An aspartate, carrying its negative charge on the side of a helix, lies at the center of this site on PhnG, a phosphonate C-P lyase system protein from Chloroflexales. The nanobody variants ranked against it here were never made or assayed, and their structures and outcomes are all computed.

Target sequence: MLTLSHILSCSPPHLVCELADQVLACYDQHAIRFISGPRYVLVQLRMRDGVAETLFNAGEILVTETRLELNGQFGFGMVIGRDPDHATALAILDAALRMPGDPHADLRPKIAALGHQLGTAYERRFAAAAATRVDFETF

Starting nanobody: QLQLVESGGGLVQAGGSMRLSCAASGFIANLTVGWHRQAPGKQRELVAKIGYLTTSYDDSVKGRFTISRDNTKNTVYLQMNSLKVEDTAVYYCAAIRNVDGGPIDYWGQGTQVTVSS

Numbering is sequential along each chain and follows no antibody scheme. In the starting model, the binder's CDR2 residues Tyr52, Leu53 and Thr54 formed backbone hydrogen bonds to that aspartate, Asp21. CDR1 lay against the end of the target helix and the loop after it, while Asn98 of CDR3 met target Ala25 and Cys26. This nanobody was the first working design.

## Candidate 1: F27Q+Y52W

Binder Phe27 rested against target Gln29, and Tyr52 against target Leu24 and Ile32. With both replaced, predicted affinity was much lower. Gln27 still met Gln29, while Trp52 kept the backbone bond and Leu24 contact but exchanged target Ile32 for Phe34 and Ile92. Either the lost ring at 27 or the bulkier one at 52 could have been responsible.

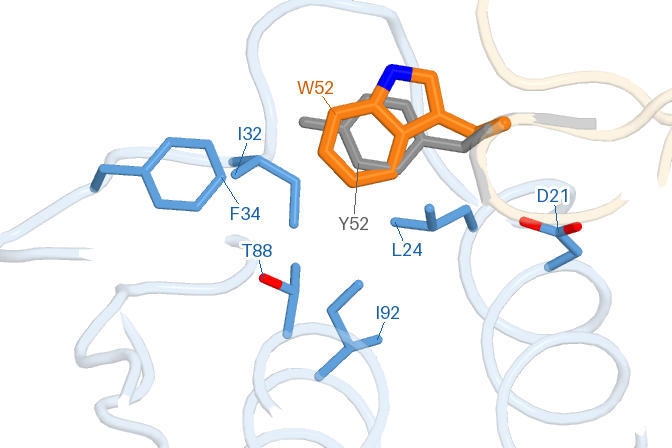
Y52W is shown with the old side chain in gray, the new in orange, and target residues including Leu24, Ile32, Phe34 and Ile92 in blue. Throughout, dashed lines are the polar contacts of just the one model drawn; the discussion ignores those that don't recur across predictions.

## Candidate 2: G51Y

Binder Gly51, in CDR2, only grazed target Asp21. Tyrosine here came out far behind in the prediction, and the complex could not be modelled reliably. A large side chain probably lacked room so close to the helix.

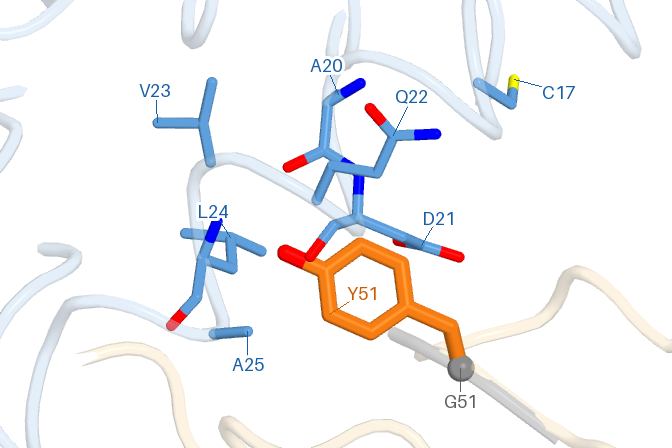
G51Y is laid onto the working design's pose near target Ala20, Asp21 and Leu24.

## Candidate 3: N30F

Binder Asn30, in CDR1, hydrogen-bonded to the backbone of target Leu24, Tyr27 and Asp28. Phenylalanine was predicted to improve binding and entered the working design. It lay against those same residues plus target Gln29 and Ile32, and its backbone bonded to that of Ala25. Binder Phe27 also gained contact with Asp28. The broader packing and new bond apparently outweighed the bonds given up.

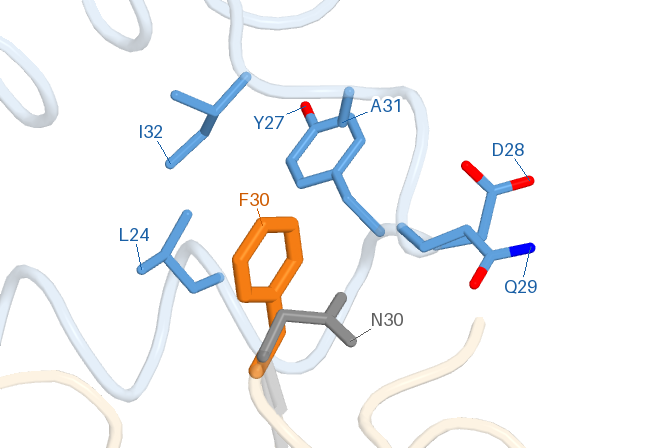
N30F is shown among target Leu24, Tyr27, Asp28, Gln29 and Ile32.

## Candidate 4: F27V+G51V+Y52F

Binder Phe27 touched target Asp28 and Gln29, Gly51 skimmed Asp21, and Tyr52 met Asp21 and Leu24. Replacing all three was predicted to impair binding severely, and no dependable pose emerged. Crowding at position 51 was a plausible cause, given candidate 2, but was not isolated.

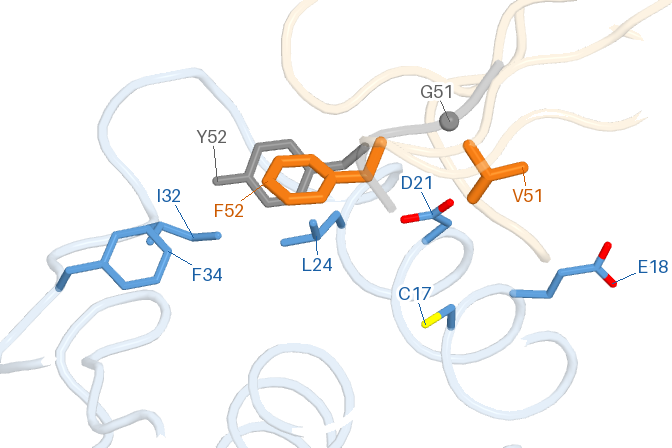
G51V+Y52F is superimposed on the working design's pose beside target Asp21, Leu24 and Ile32.

## Candidate 5: A29E+F30N+T32I

In the binder's CDR1, Ala29 had no lasting target contact, Phe30 covered target Leu24 and the adjoining loop, and Thr32 brushed Asp21. This candidate came out ahead in the prediction, and all three replacements were carried forward.

Binder Ile32 now leaned on target Gln22, while Glu29 made no steady contact. The restored Asn30 touched Leu24 and bonded to the backbone of Ala25 and Asp28. Since asparagine had earlier ranked below phenylalanine, the gain likely came from A29E, T32I or both, with isoleucine's nonpolar packing the more visible explanation.

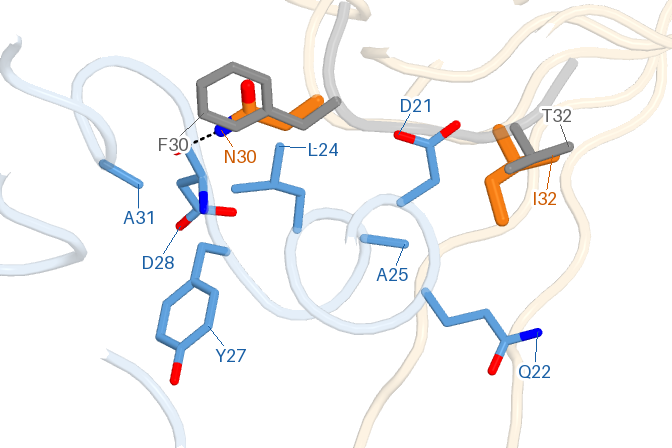
F30N+T32I is shown with target Gln22, Leu24, Ala25 and Asp28.

## Candidate 6: F27Y+G51R+N98I

Binder Phe27 lay on target Asp28 and Gln29, and Gly51 just reached Asp21. Asn98 bonded to the backbone of target Gln22 and Ala25 and touched Cys26. Predicted affinity fell sharply, and the binder could not be placed with confidence. The loss of Gly51 was again a suspect, though the other replacements may have contributed.

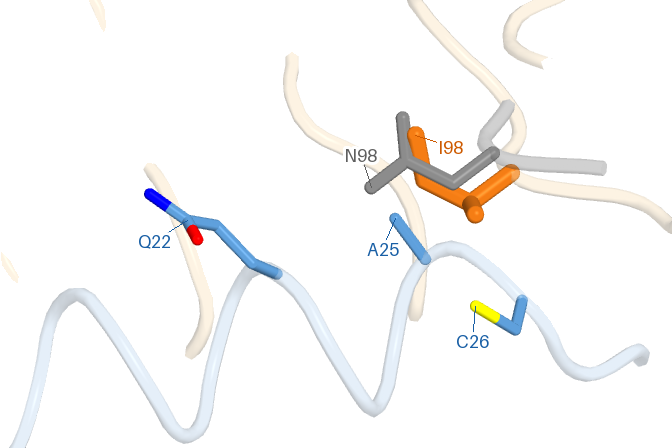
N98I is laid onto the working design's pose beside target Gln22, Ala25 and Cys26.

## Candidate 7: F27I+T54H

Binder Phe27 covered target Asp28 and Gln29, while Thr54 touched His14, Cys17 and Glu18 and hydrogen-bonded to Asp21 through both side chain and backbone. The pair came out behind in the prediction.

Ile27 scarcely reached Asp28, and His54 lost the His14 contact and the side-chain bond to Asp21. Gains elsewhere, including a salt bridge from binder Lys49 to target Glu18, apparently did not make up for the missing ring, the missing hydroxyl or both.

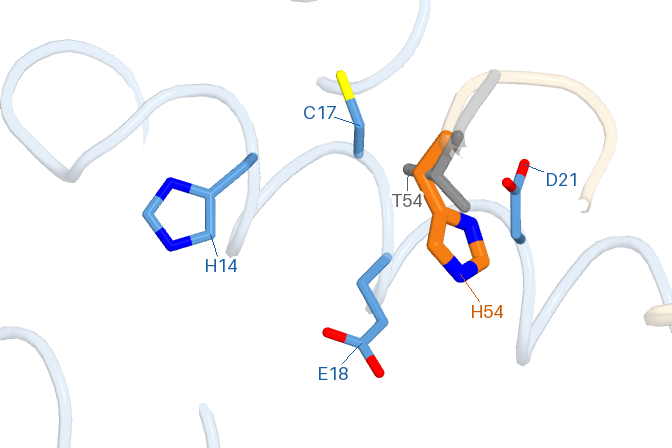
T54H is shown with target His14, Cys17, Glu18 and Asp21.

## Candidate 8: N30Q+I96V+N98D

Binder Asn30 engaged target Leu24, Ala25 and Asp28, Ile96 grazed Ala25, and Asn98 met Gln22, Ala25 and Cys26. These conservative replacements were together predicted to impair binding.

The longer Gln30 shifted its hydrogen bonds to the backbone of target Gln29 and Ala31, while Val96 remained peripheral. Asp98 lost the bond to Gln22, plausibly because a carboxylate cannot donate a hydrogen to a backbone carbonyl. The cost could not be assigned to any one change.

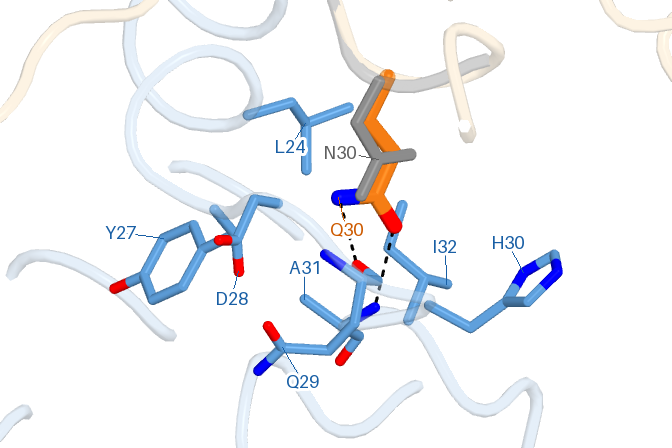
N30Q is shown near target Leu24, Asp28, Gln29, His30 and Ala31.

## Candidate 9: L53H

Binder Leu53 sat between target helices, against Cys17, Asp85, Thr88 and Ala89. With histidine, predicted affinity was far lower, and the model gave no trustworthy pose. The polar imidazole was probably a poor substitute for a hydrocarbon side chain in this pocket.

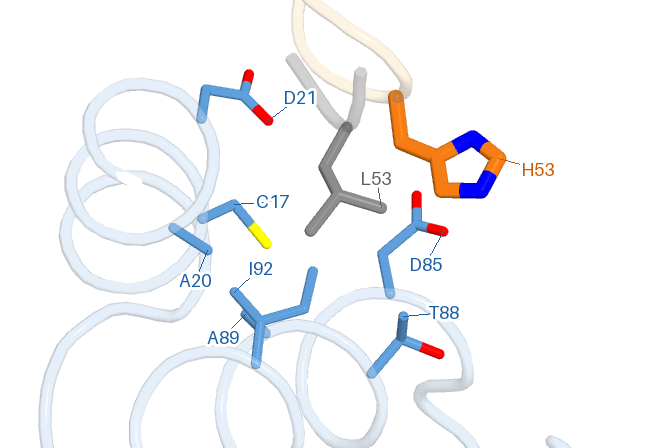
L53H is overlaid on the working design's pose among target Cys17, Asp85, Thr88 and Ala89.

## Candidate 10: I32V+L53F

Binder Ile32 touched target Gln22, and Leu53 occupied the pocket between the helices. This candidate came out behind in the prediction. Phe53 kept leucine's contacts and added packing against target Ala20, Asp21 and Ile92, while Val32 met Asp21 instead of Gln22. Shortening residue 32 may have cost more than the fuller pocket returned, although the effects were not separated.

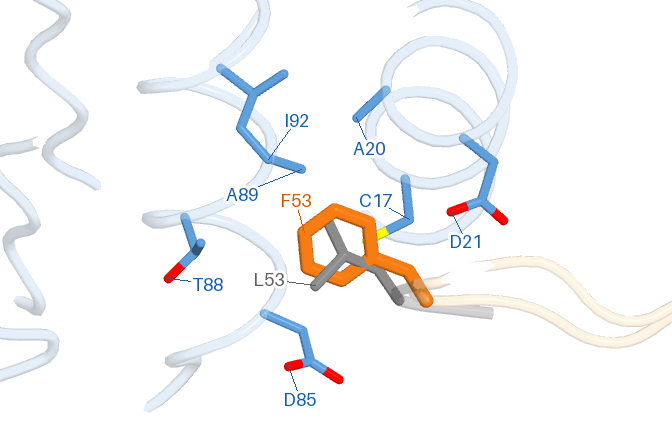
L53F is shown with target Cys17, Ala20, Thr88, Ala89 and Ile92.

## Candidate 11: F27N+Y52F+R97M

Binder Phe27 rested on target Asp28 and Gln29, and Tyr52 on target Leu24 and Ile32. Arg97, in CDR3, formed a salt bridge with Asp28. The replacements lowered predicted affinity. Phe52 preserved tyrosine's contacts, but Asn27 touched only Gln29 and Met97 merely brushed Ala25. Losing both the packing and the charge pairing at Asp28 was the likeliest explanation.

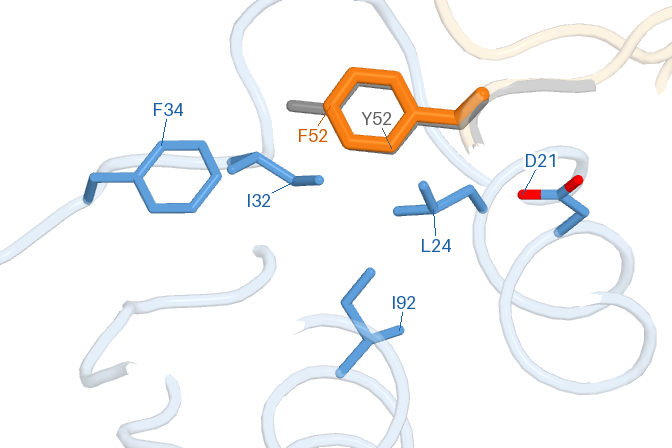
Y52F is shown beside target Asp21, Leu24 and Ile32.

## Candidate 12: Y52V

The ring of binder Tyr52 spanned target Leu24 and Ile32. Valine was predicted to impair binding. It retained the backbone bond to Asp21 and the Leu24 contact but no longer touched target Ile32, suggesting that it was too short to cover this hydrophobic patch.

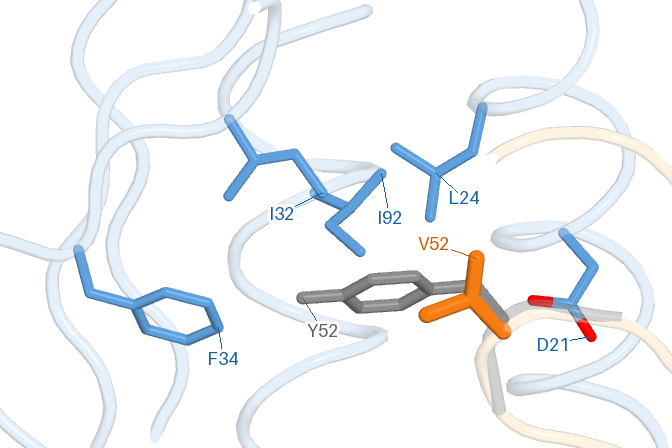
Y52V is shown with target Asp21, Leu24, Ile32 and Phe34.

## Candidate 13: R97W

Binder Arg97 paired its positive charge with target Asp28. Tryptophan came out behind in the prediction. It made only glancing contact with target Ala25, Tyr27 and Asp28, and neighboring Asn98 lost its bond to Gln22 and its packing against Ala25. The neutral ring seemed to disturb CDR3 as well as forfeit the salt bridge.

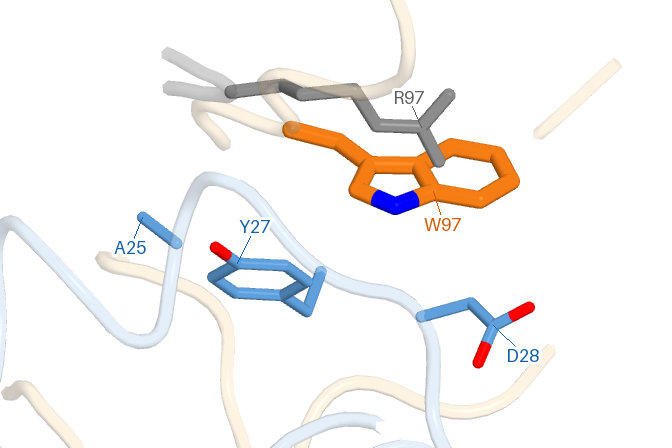
R97W is shown near target Ala25, Tyr27 and Asp28.

## Candidate 14: L53F+D105Y

Binder Leu53 contacted target Cys17, Asp85, Thr88 and Ala89, whereas Asp105 in CDR3 had no stable contact with the target. Predicted affinity was higher, and both replacements joined the working design.

Phe53 again extended the packing to Ala20, Asp21 and Ile92, and Tyr105 found no steady partner. Better filling of the pocket was a reasonable explanation, but the same contacts had accompanied a loss in candidate 10. The companion replacements therefore seemed to matter: I32V may have hurt, D105Y may have helped indirectly, or both.

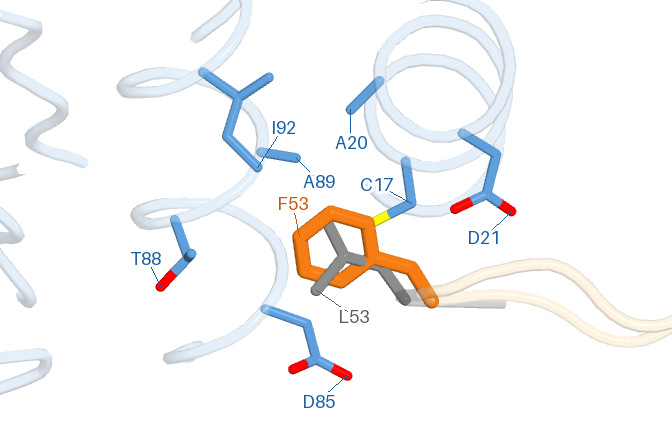
L53F is shown among target Cys17, Ala20, Asp21, Asp85 and Ile92.

## Candidate 15: Y52R+T54M

Binder Tyr52 covered target Leu24 and Ile32, and Thr54 touched Cys17 and Glu18 while offering its hydroxyl to Asp21. The pair came out far behind in the prediction.

The backbone bonds to Asp21 survived, but Arg52 lost target Ile32, and Met54, despite wider packing, could not replace the hydroxyl bond. CDR1 also lost contacts with the target loop. A charge beside a hydrophobic patch and a missing donor beside a carboxylate could each have contributed.

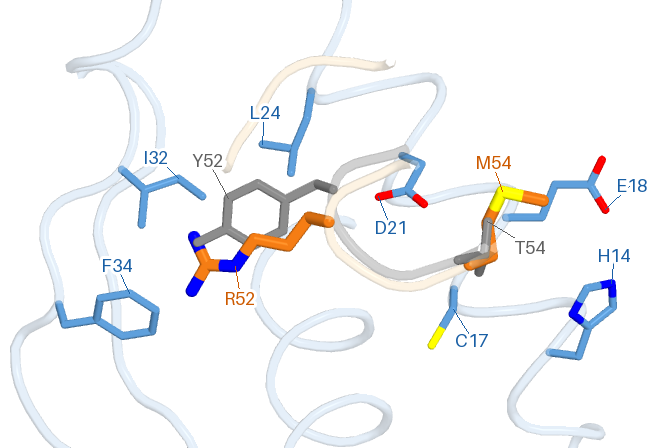
Y52R+T54M is shown with target Cys17, Glu18, Asp21, Leu24 and Ile32.

## Candidate 16: F27L

Binder Phe27 lay across target Asp28 and Gln29. Leucine lowered predicted affinity. It touched only Gln29, and although binder Asn30 gained packing against both loop residues, Asn98 lost contact with target Cys26. A flat ring probably covered this loop better than a branched chain.

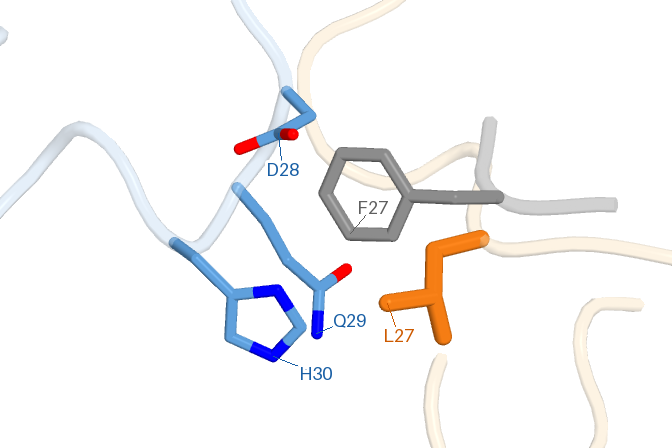
F27L is shown beside target Asp28, Gln29 and His30.

## Candidate 17: G51R

Binder Gly51 made only faint contact with target Asp21. Arginine was predicted to impair binding greatly, leaving no reliable pose. Even a charge complementary to Asp21 was not accommodated, suggesting that the position needed glycine's small size or backbone flexibility.

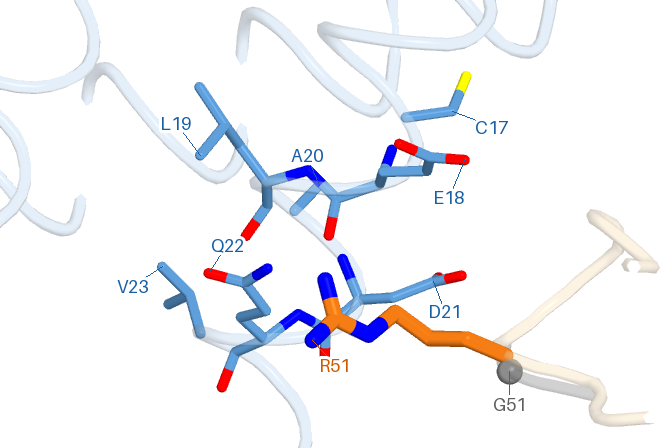
G51R is laid onto the working design's pose near target Glu18, Asp21 and Gln22.

## Candidate 18: N98V

Binder Asn98 bonded to the backbone of target Gln22 and Ala25 and rested against Ala25 and Cys26. Valine left predicted affinity essentially unchanged, and the working design kept asparagine. Val98 lost the Gln22 bond but retained the other contacts, so that bond appeared dispensable when the packing and backbone pairing remained.

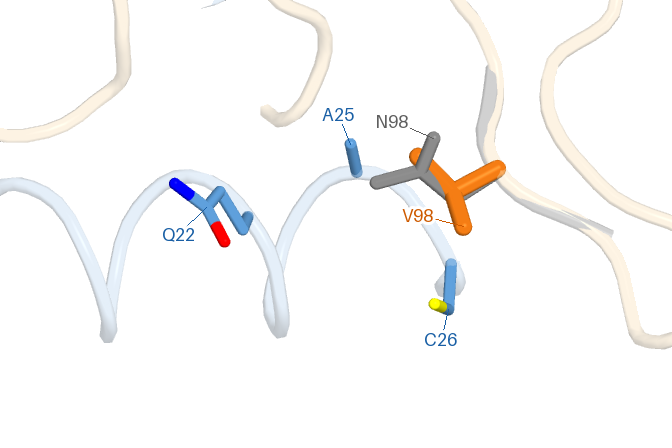
N98V is shown with target Gln22, Ala25 and Cys26.

## The resulting design

The best design overall was candidate 14: QLQLVESGGGLVQAGGSMRLSCAASGFIENLIVGWHRQAPGKQRELVAKIGYFTTSYDDSVKGRFTISRDNTKNTVYLQMNSLKVEDTAVYYCAAIRNVDGGPIYYWGQGTQVTVSS

It differed from the start by A29E+T32I+L53F+D105Y and came out far ahead of it in the prediction, with a confidently modelled interface.

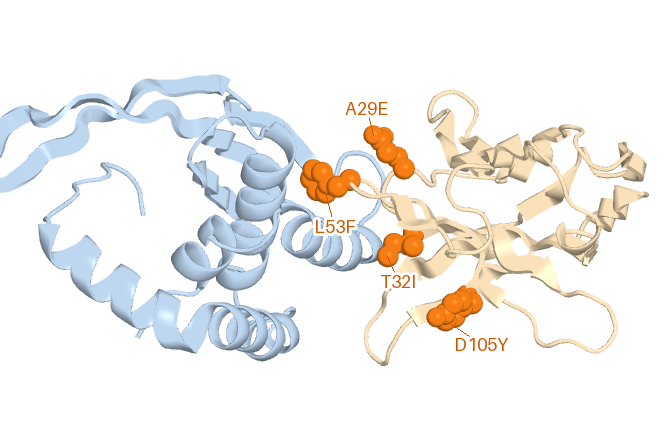
The whole final complex is shown with the target in pale blue, the binder in pale orange, and side chains that differ from the start as orange spheres.

## What the target asks of a binder

The predictions favor a CDR2 whose backbone at positions 52 to 54 hydrogen-bonds to target Asp21, preceded by glycine at 51. They favor tyrosine at 52 to span target Leu24 and Ile32, and a hydrophobic side chain at 53 to fill the pocket between the helices. Phenylalanine at 53, threonine's hydroxyl at 54 and binder Ile32 against target Gln22 belong to the best arrangement, although their support comes from combined replacements. Contacts do not explain any contribution from binder Glu29 or Tyr105.

Around target Asp28, the predictions favor an aromatic ring at binder position 27 and arginine's positive charge at 97. Binder positions 30 and 98, which pair with the backbone of target Ala25, allow more choice: asparagine or phenylalanine at 30, with phenylalanine ahead in the only direct comparison, and asparagine or valine at 98. The changes most clearly disfavored in the predictions are added bulk at 51 and a polar ring at 53, followed by loss of the ring at 27 or 52 and loss of the salt bridge at 97.